Client: How does a nanobody grip a patch of strands and loops where small hydrophobic side chains sit among charges and polar backbone? My target is a UPF0029 domain-containing protein from Burkholderiaceae, possibly just one domain of it.

Target: MRAYTDAIANAMQSAQRVERIAYTELAIEIDYSDETRVRHWLDQHGHTLAASAYGMKVGLVVRLPASTEASARNELRDLTHGRGVFRDVE

Starting nanobody: QVQLQESGGGLVQAGGSLTLSCAVSGLPVSKYVMGWFRQAPGKEREFVAAIVPRVNFKYYTDSVKGRFTISRDNAKNTVFLQMNSLKPEDTAVYYCAATKLRIGLRVDEEEEYDYWGQGTQVTVSS

Consultant: It has to cover the greasy surface while finding partners for any polar groups it takes out of water. All structures and binding effects here are computed predictions, not measurements. Numbering runs sequentially along each chain, without an antibody scheme.

Client: Does N56H strengthen or weaken the complex?

Consultant: It is predicted to do neither, so the starting design remains the current lead. The binder's Asn56, in CDR2, hydrogen-bonds to target Glu90, whereas histidine only brushes target Arg87, Asp88 and Glu90. That bond appears dispensable.

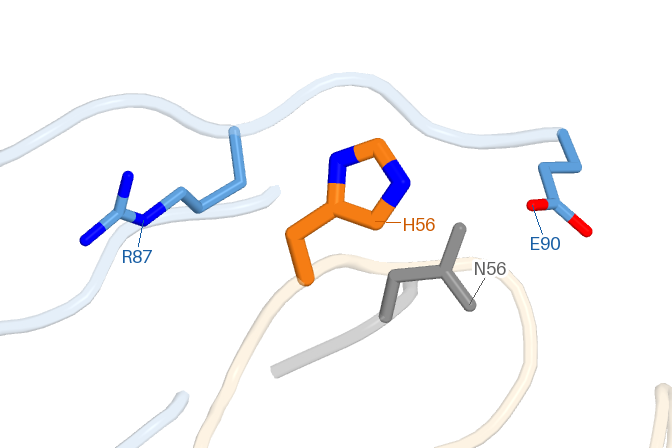
N56H beside target Arg87 and Glu90, with the old side chain gray, the new one orange and target residues blue. In every panel, a dashed line is a polar contact in that particular model; the text goes by what most predictions agree on, which may be fewer bonds.

Client: Is G104T an improvement on the current lead?

Consultant: No, a predicted step backward. In CDR3, the backbone of Gly104 hydrogen-bonds to target Ser52, and with threonine the binder has no reliable placement. A branched side chain may crowd the site or resist a backbone shape that glycine adopts easily.

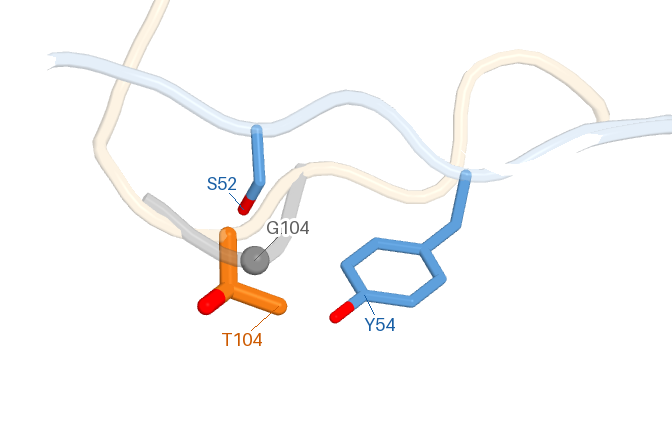
G104T with target Ser52 and Tyr54.

Client: After G104S+R106A, does the binder attach better?

Consultant: No, it is expected to attach less well. The mutant changes that same glycine and removes CDR3 Arg106, which grazes target Tyr54, and its position on the target becomes uncertain. Losing glycine is a plausible cause, but the two mutations cannot be separated.

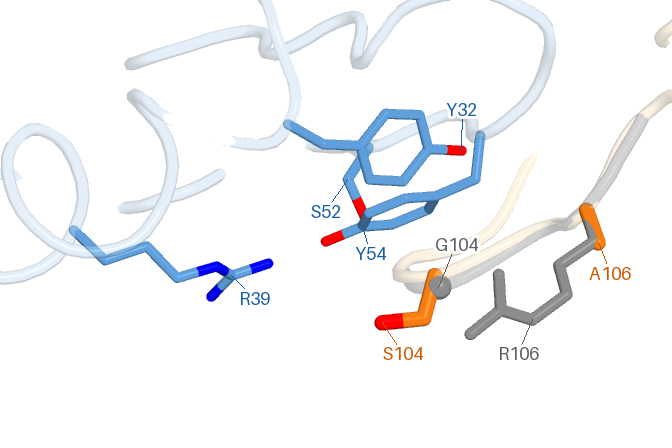
G104S+R106A laid onto the earlier design's pose, with target Tyr32, Arg39, Ser52 and Tyr54.

Client: Is I103N bad news for binding?

Consultant: No, the prediction is neutral, and the lead stays. Ile103 in CDR3 rests against target Leu49, Ala50 and Ala51. Asparagine instead hydrogen-bonds to target Ser52, including its backbone, while binder Tyr59 loses its packing against target Ala53. The polar gains may offset the lost hydrophobic contact.

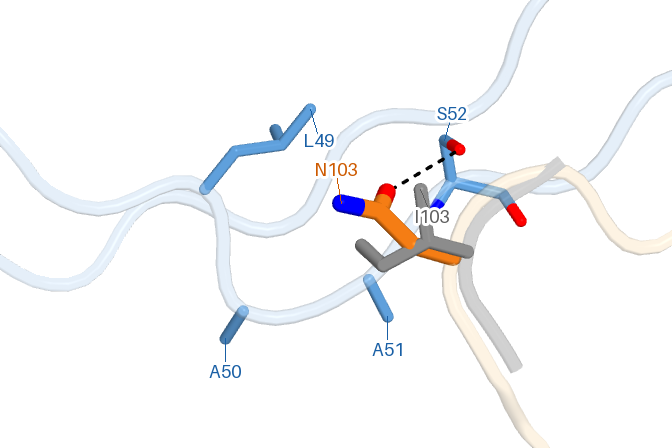
I103N with target Leu49, Ala50, Ala51 and Ser52.

Client: Does F57Y+G104A strengthen or weaken the complex?

Consultant: It weakens the modelled complex. Phe57 in CDR2 lies across target Ala27, Ile28, Glu29, Gly59 and Arg87, but the mutant cannot be placed with confidence. Tyrosine's added hydroxyl might fit poorly, or alanine might disturb the binder's Gly104 bond to target Ser52. Every mutant lacking that glycine has fared worse, so tyrosine cannot be singled out.

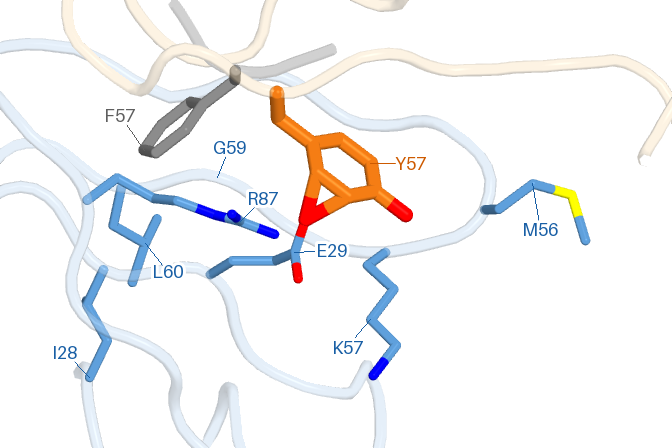
F57Y with target Ile28, Glu29, Met56, Lys57, Gly59, Leu60 and Arg87.

Client: Would R54Y improve on the current lead?

Consultant: No, it is computed to be a step backward. Arg54 in CDR2 forms a salt bridge with target Glu25 and a backbone-to-backbone hydrogen bond with target Glu90. Tyrosine leaves no dependable binding arrangement. It both removes the charge and introduces a rigid ring, and this mutant alone cannot distinguish those effects.

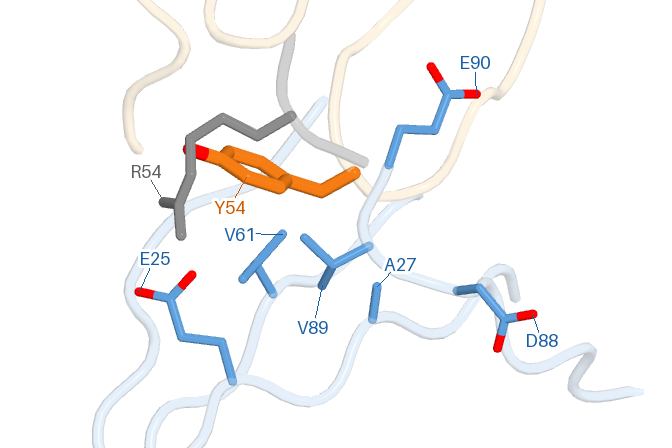
R54Y with target Glu25, Ala27, Val61, Asp88, Val89 and Glu90.

Client: Does the binder attach better with R54S?

Consultant: No, predicted attachment is about as before, so arginine stays. Serine gives up the salt bridge to target Glu25 but keeps the backbone bond to target Glu90. The charge therefore seems optional, which suggests that tyrosine's trouble is its bulk or shape.

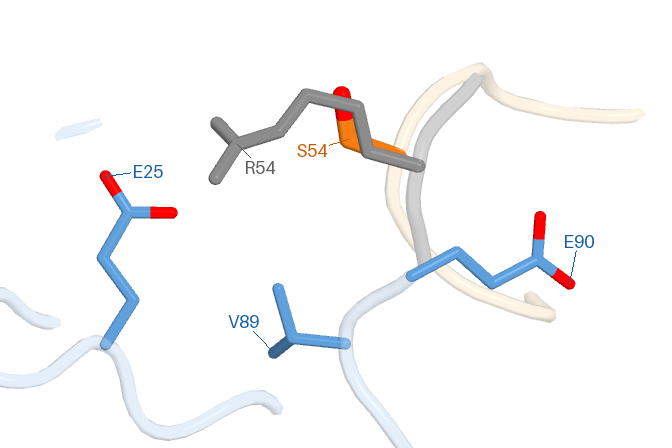
R54S with target Glu25, Val89 and Glu90.

Client: Is R102Q bad news?

Consultant: No, it is neutral for predicted binding and is not kept. Arginine and glutamine at this CDR3 position both only skim target Ser52, so there is apparently little side-chain interaction to lose.

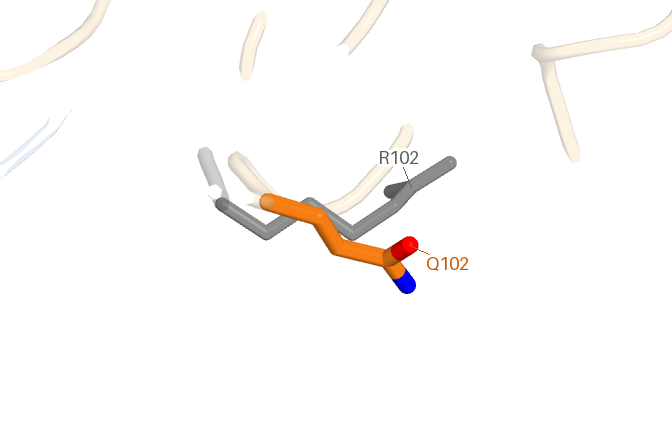
R102Q, with no target residue near enough to draw.

Client: Does R106K make the complex stronger or weaker?

Consultant: Neither, by prediction, and the lead is unchanged. Lysine preserves the positive charge in CDR3 and the same glancing contact with target Tyr54, as suits a conservative swap at the margin of an interface.

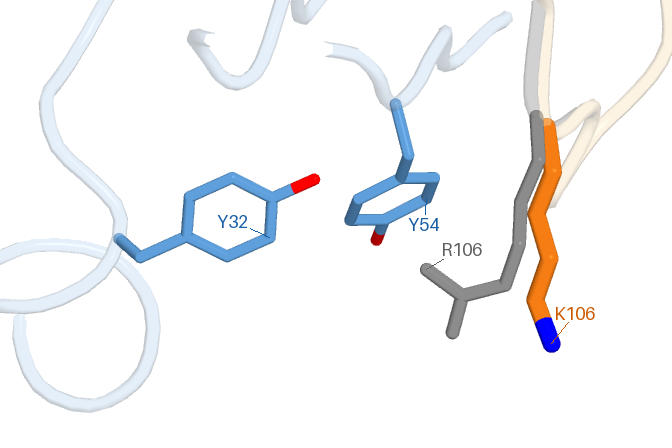
R106K with target Tyr32 and Tyr54.

Client: Is N56G+I103V an improvement?

Consultant: No, it is predicted to be roughly equal, and neither mutation carries forward. Glycine drops the CDR2 hydrogen bond to target Glu90. In CDR3, the shorter valine keeps contact with target Ala51 but loses Leu49 and Ala50. Meanwhile, binder Leu105 gains a backbone bond to target Ser52, which may compensate.

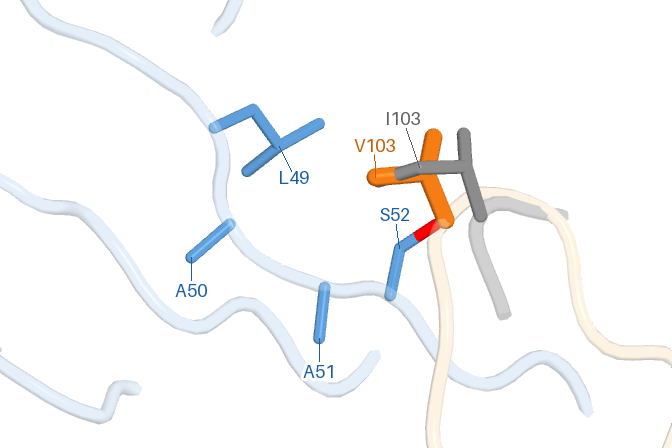
I103V with target Leu49, Ala50, Ala51 and Ser52.

Client: After K58I+T99V, does the binder attach better than before?

Consultant: Yes, it is predicted to attach better, and this mutant becomes the current lead. Binder position 58, in CDR2, only grazes target Glu29 before and after, and position 99, in CDR3, has no lasting target contact either way. The contacts do not explain the gain. Isoleucine and valine favor extended backbone and might steady the loops, but neither can be credited alone.

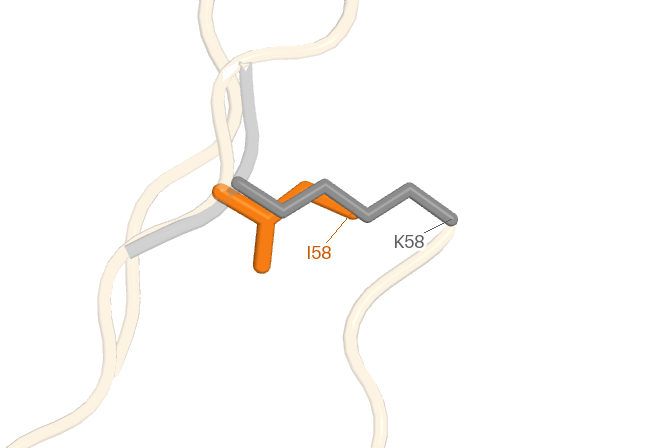
K58I, with no target residue close enough to show.

Client: Is adding P53A bad news for binding?

Consultant: No, good news: predicted binding rises, and P53A joins K58I+T99V in the lead. Neither proline nor alanine at this CDR2 position holds a contact with the target. The differences appear in CDR3, where Arg102, Gly104 and Leu105 gain backbone-to-backbone hydrogen bonds with target Ser52, while binder Arg106 stops packing against target Tyr54. Removing proline's constraint may let the binder settle more closely along that target strand.

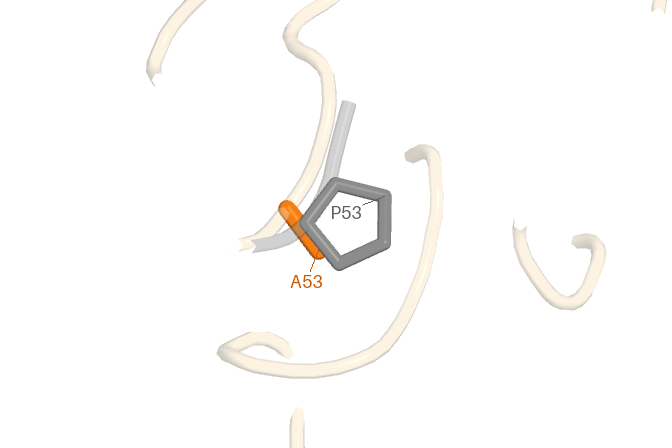
P53A, with no target residue within drawing range.

Client: Does S30V strengthen or weaken the complex?

Consultant: It strengthens the predicted complex greatly and is added to the current lead. In CDR1, valine only brushes target Glu90, just as serine does. Elsewhere, binder Arg54 gains packing against target Val89, and binder Val107 against target Ala53. The effect looks indirect, perhaps because the branched, nonpolar side chain helps position neighboring loops.

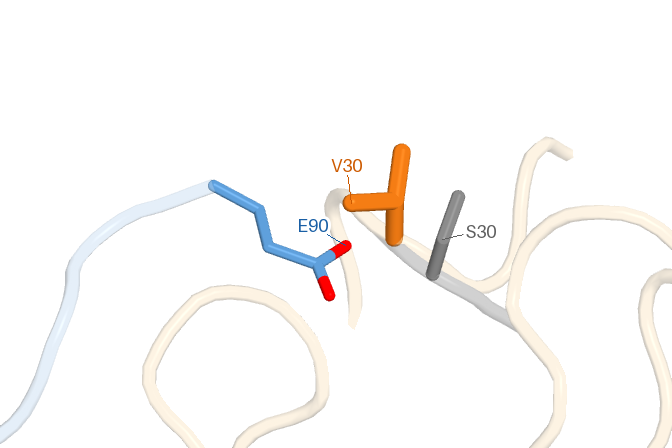
S30V with target Glu90.

Client: Is Y59L an improvement on that lead?

Consultant: No, it is a large predicted step backward. Tyr59 in CDR2 hydrogen-bonds to the backbone of target Ala53 and lies against target Ala53 and Gly55. Leucine retains only the Gly55 contact. Binder Val52 picks up packing on target Ala53, but binder Arg54 loses its packing on target Glu90. Tyrosine probably suits this spot because its flat ring covers small residues while its hydroxyl reaches the backbone, a combination leucine cannot offer.

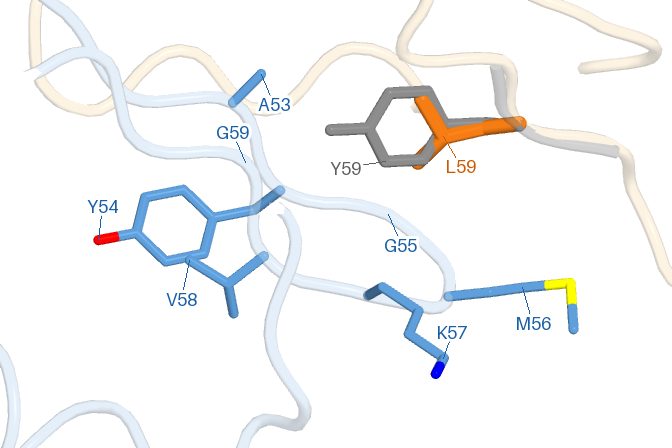
Y59L with the target stretch from Ala53 to Gly59.

Client: Does the binder attach better after L105I?

Consultant: No, it is expected to attach about as before, so leucine stays. Either residue at this CDR3 position bonds through its backbone to the backbones of target Ser52 and Tyr54. That probably explains why moving the side chain's branch matters little.

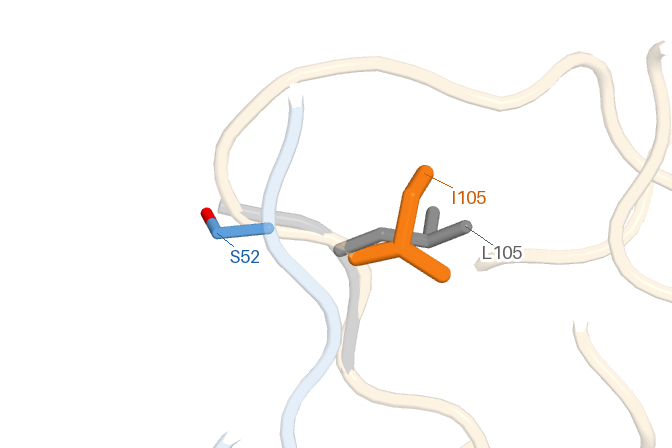
L105I with target Ser52.

Client: Is F57H bad news for binding?

Consultant: Yes, predicted binding suffers badly. In the current lead, Phe57 spans target Ala27, Ile28, Glu29, Gly59, Leu60, Val61 and Arg87. Histidine loses the hydrophobic Ile28, Leu60 and Val61, and a hydrogen bond gained between binder Tyr59 and the backbone of target Gly59 does not rescue it. The smaller, more polar ring seems a poor cover for this patch.

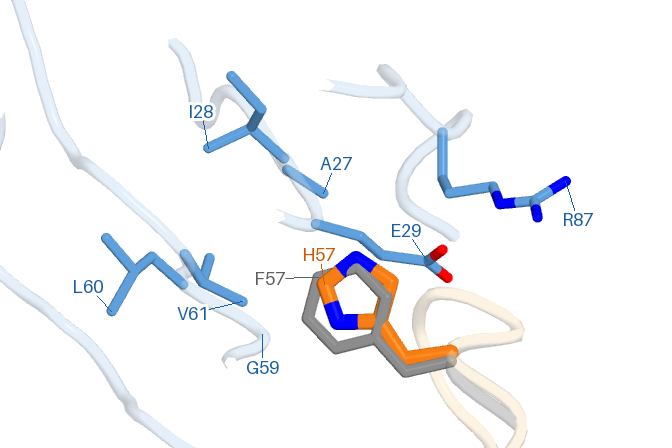
F57H with target Ala27, Ile28, Glu29, Gly59, Leu60, Val61 and Arg87.

Client: Which design comes out best overall?

Consultant: The one carrying S30V+P53A+K58I+T99V. It is predicted to bind far better than the start, and its interface is modelled with confidence.

Final nanobody: QVQLQESGGGLVQAGGSLTLSCAVSGLPVVKYVMGWFRQAPGKEREFVAAIVARVNFIYYTDSVKGRFTISRDNAKNTVFLQMNSLKPEDTAVYYCAAVKLRIGLRVDEEEEYDYWGQGTQVTVSS

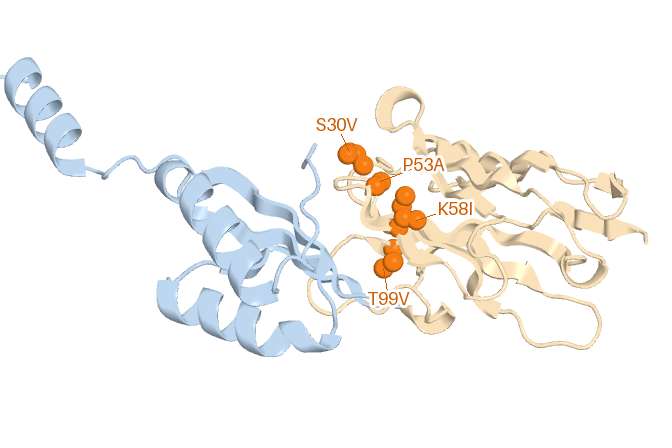
The whole final complex, with the target pale blue, the binder pale orange and the side chains that differ from the start as orange spheres.

Client: What does this target want from a binder?

Consultant: The predictions favor two aromatic side chains in CDR2: a nonpolar Phe57 over the target patch around Ala27, Ile28 and Val61, and Tyr59 for both packing and hydrogen bonding at target Ala53. They also favor a CDR3 that pairs its backbone with target Ser52 and Tyr54, through binder positions 102, 104, 105 and 107, with glycine at 104.

The binder's side chains at 56, 102, 103, 105 and 106 each tolerate at least one replacement. Binder Arg54 and framework Arg72 form salt bridges with target Glu25 and Glu90 respectively, though serine serves about as well at 54, and 72 is untested.

In the binder, the predictions argue against histidine at 57, leucine at 59, tyrosine at 54 and replacing Gly104. The computed gains come from nonpolar replacements at positions with little or no target contact, so the favored approach is to preserve the aromatic contacts and backbone pairing while varying the residues that may hold them in place.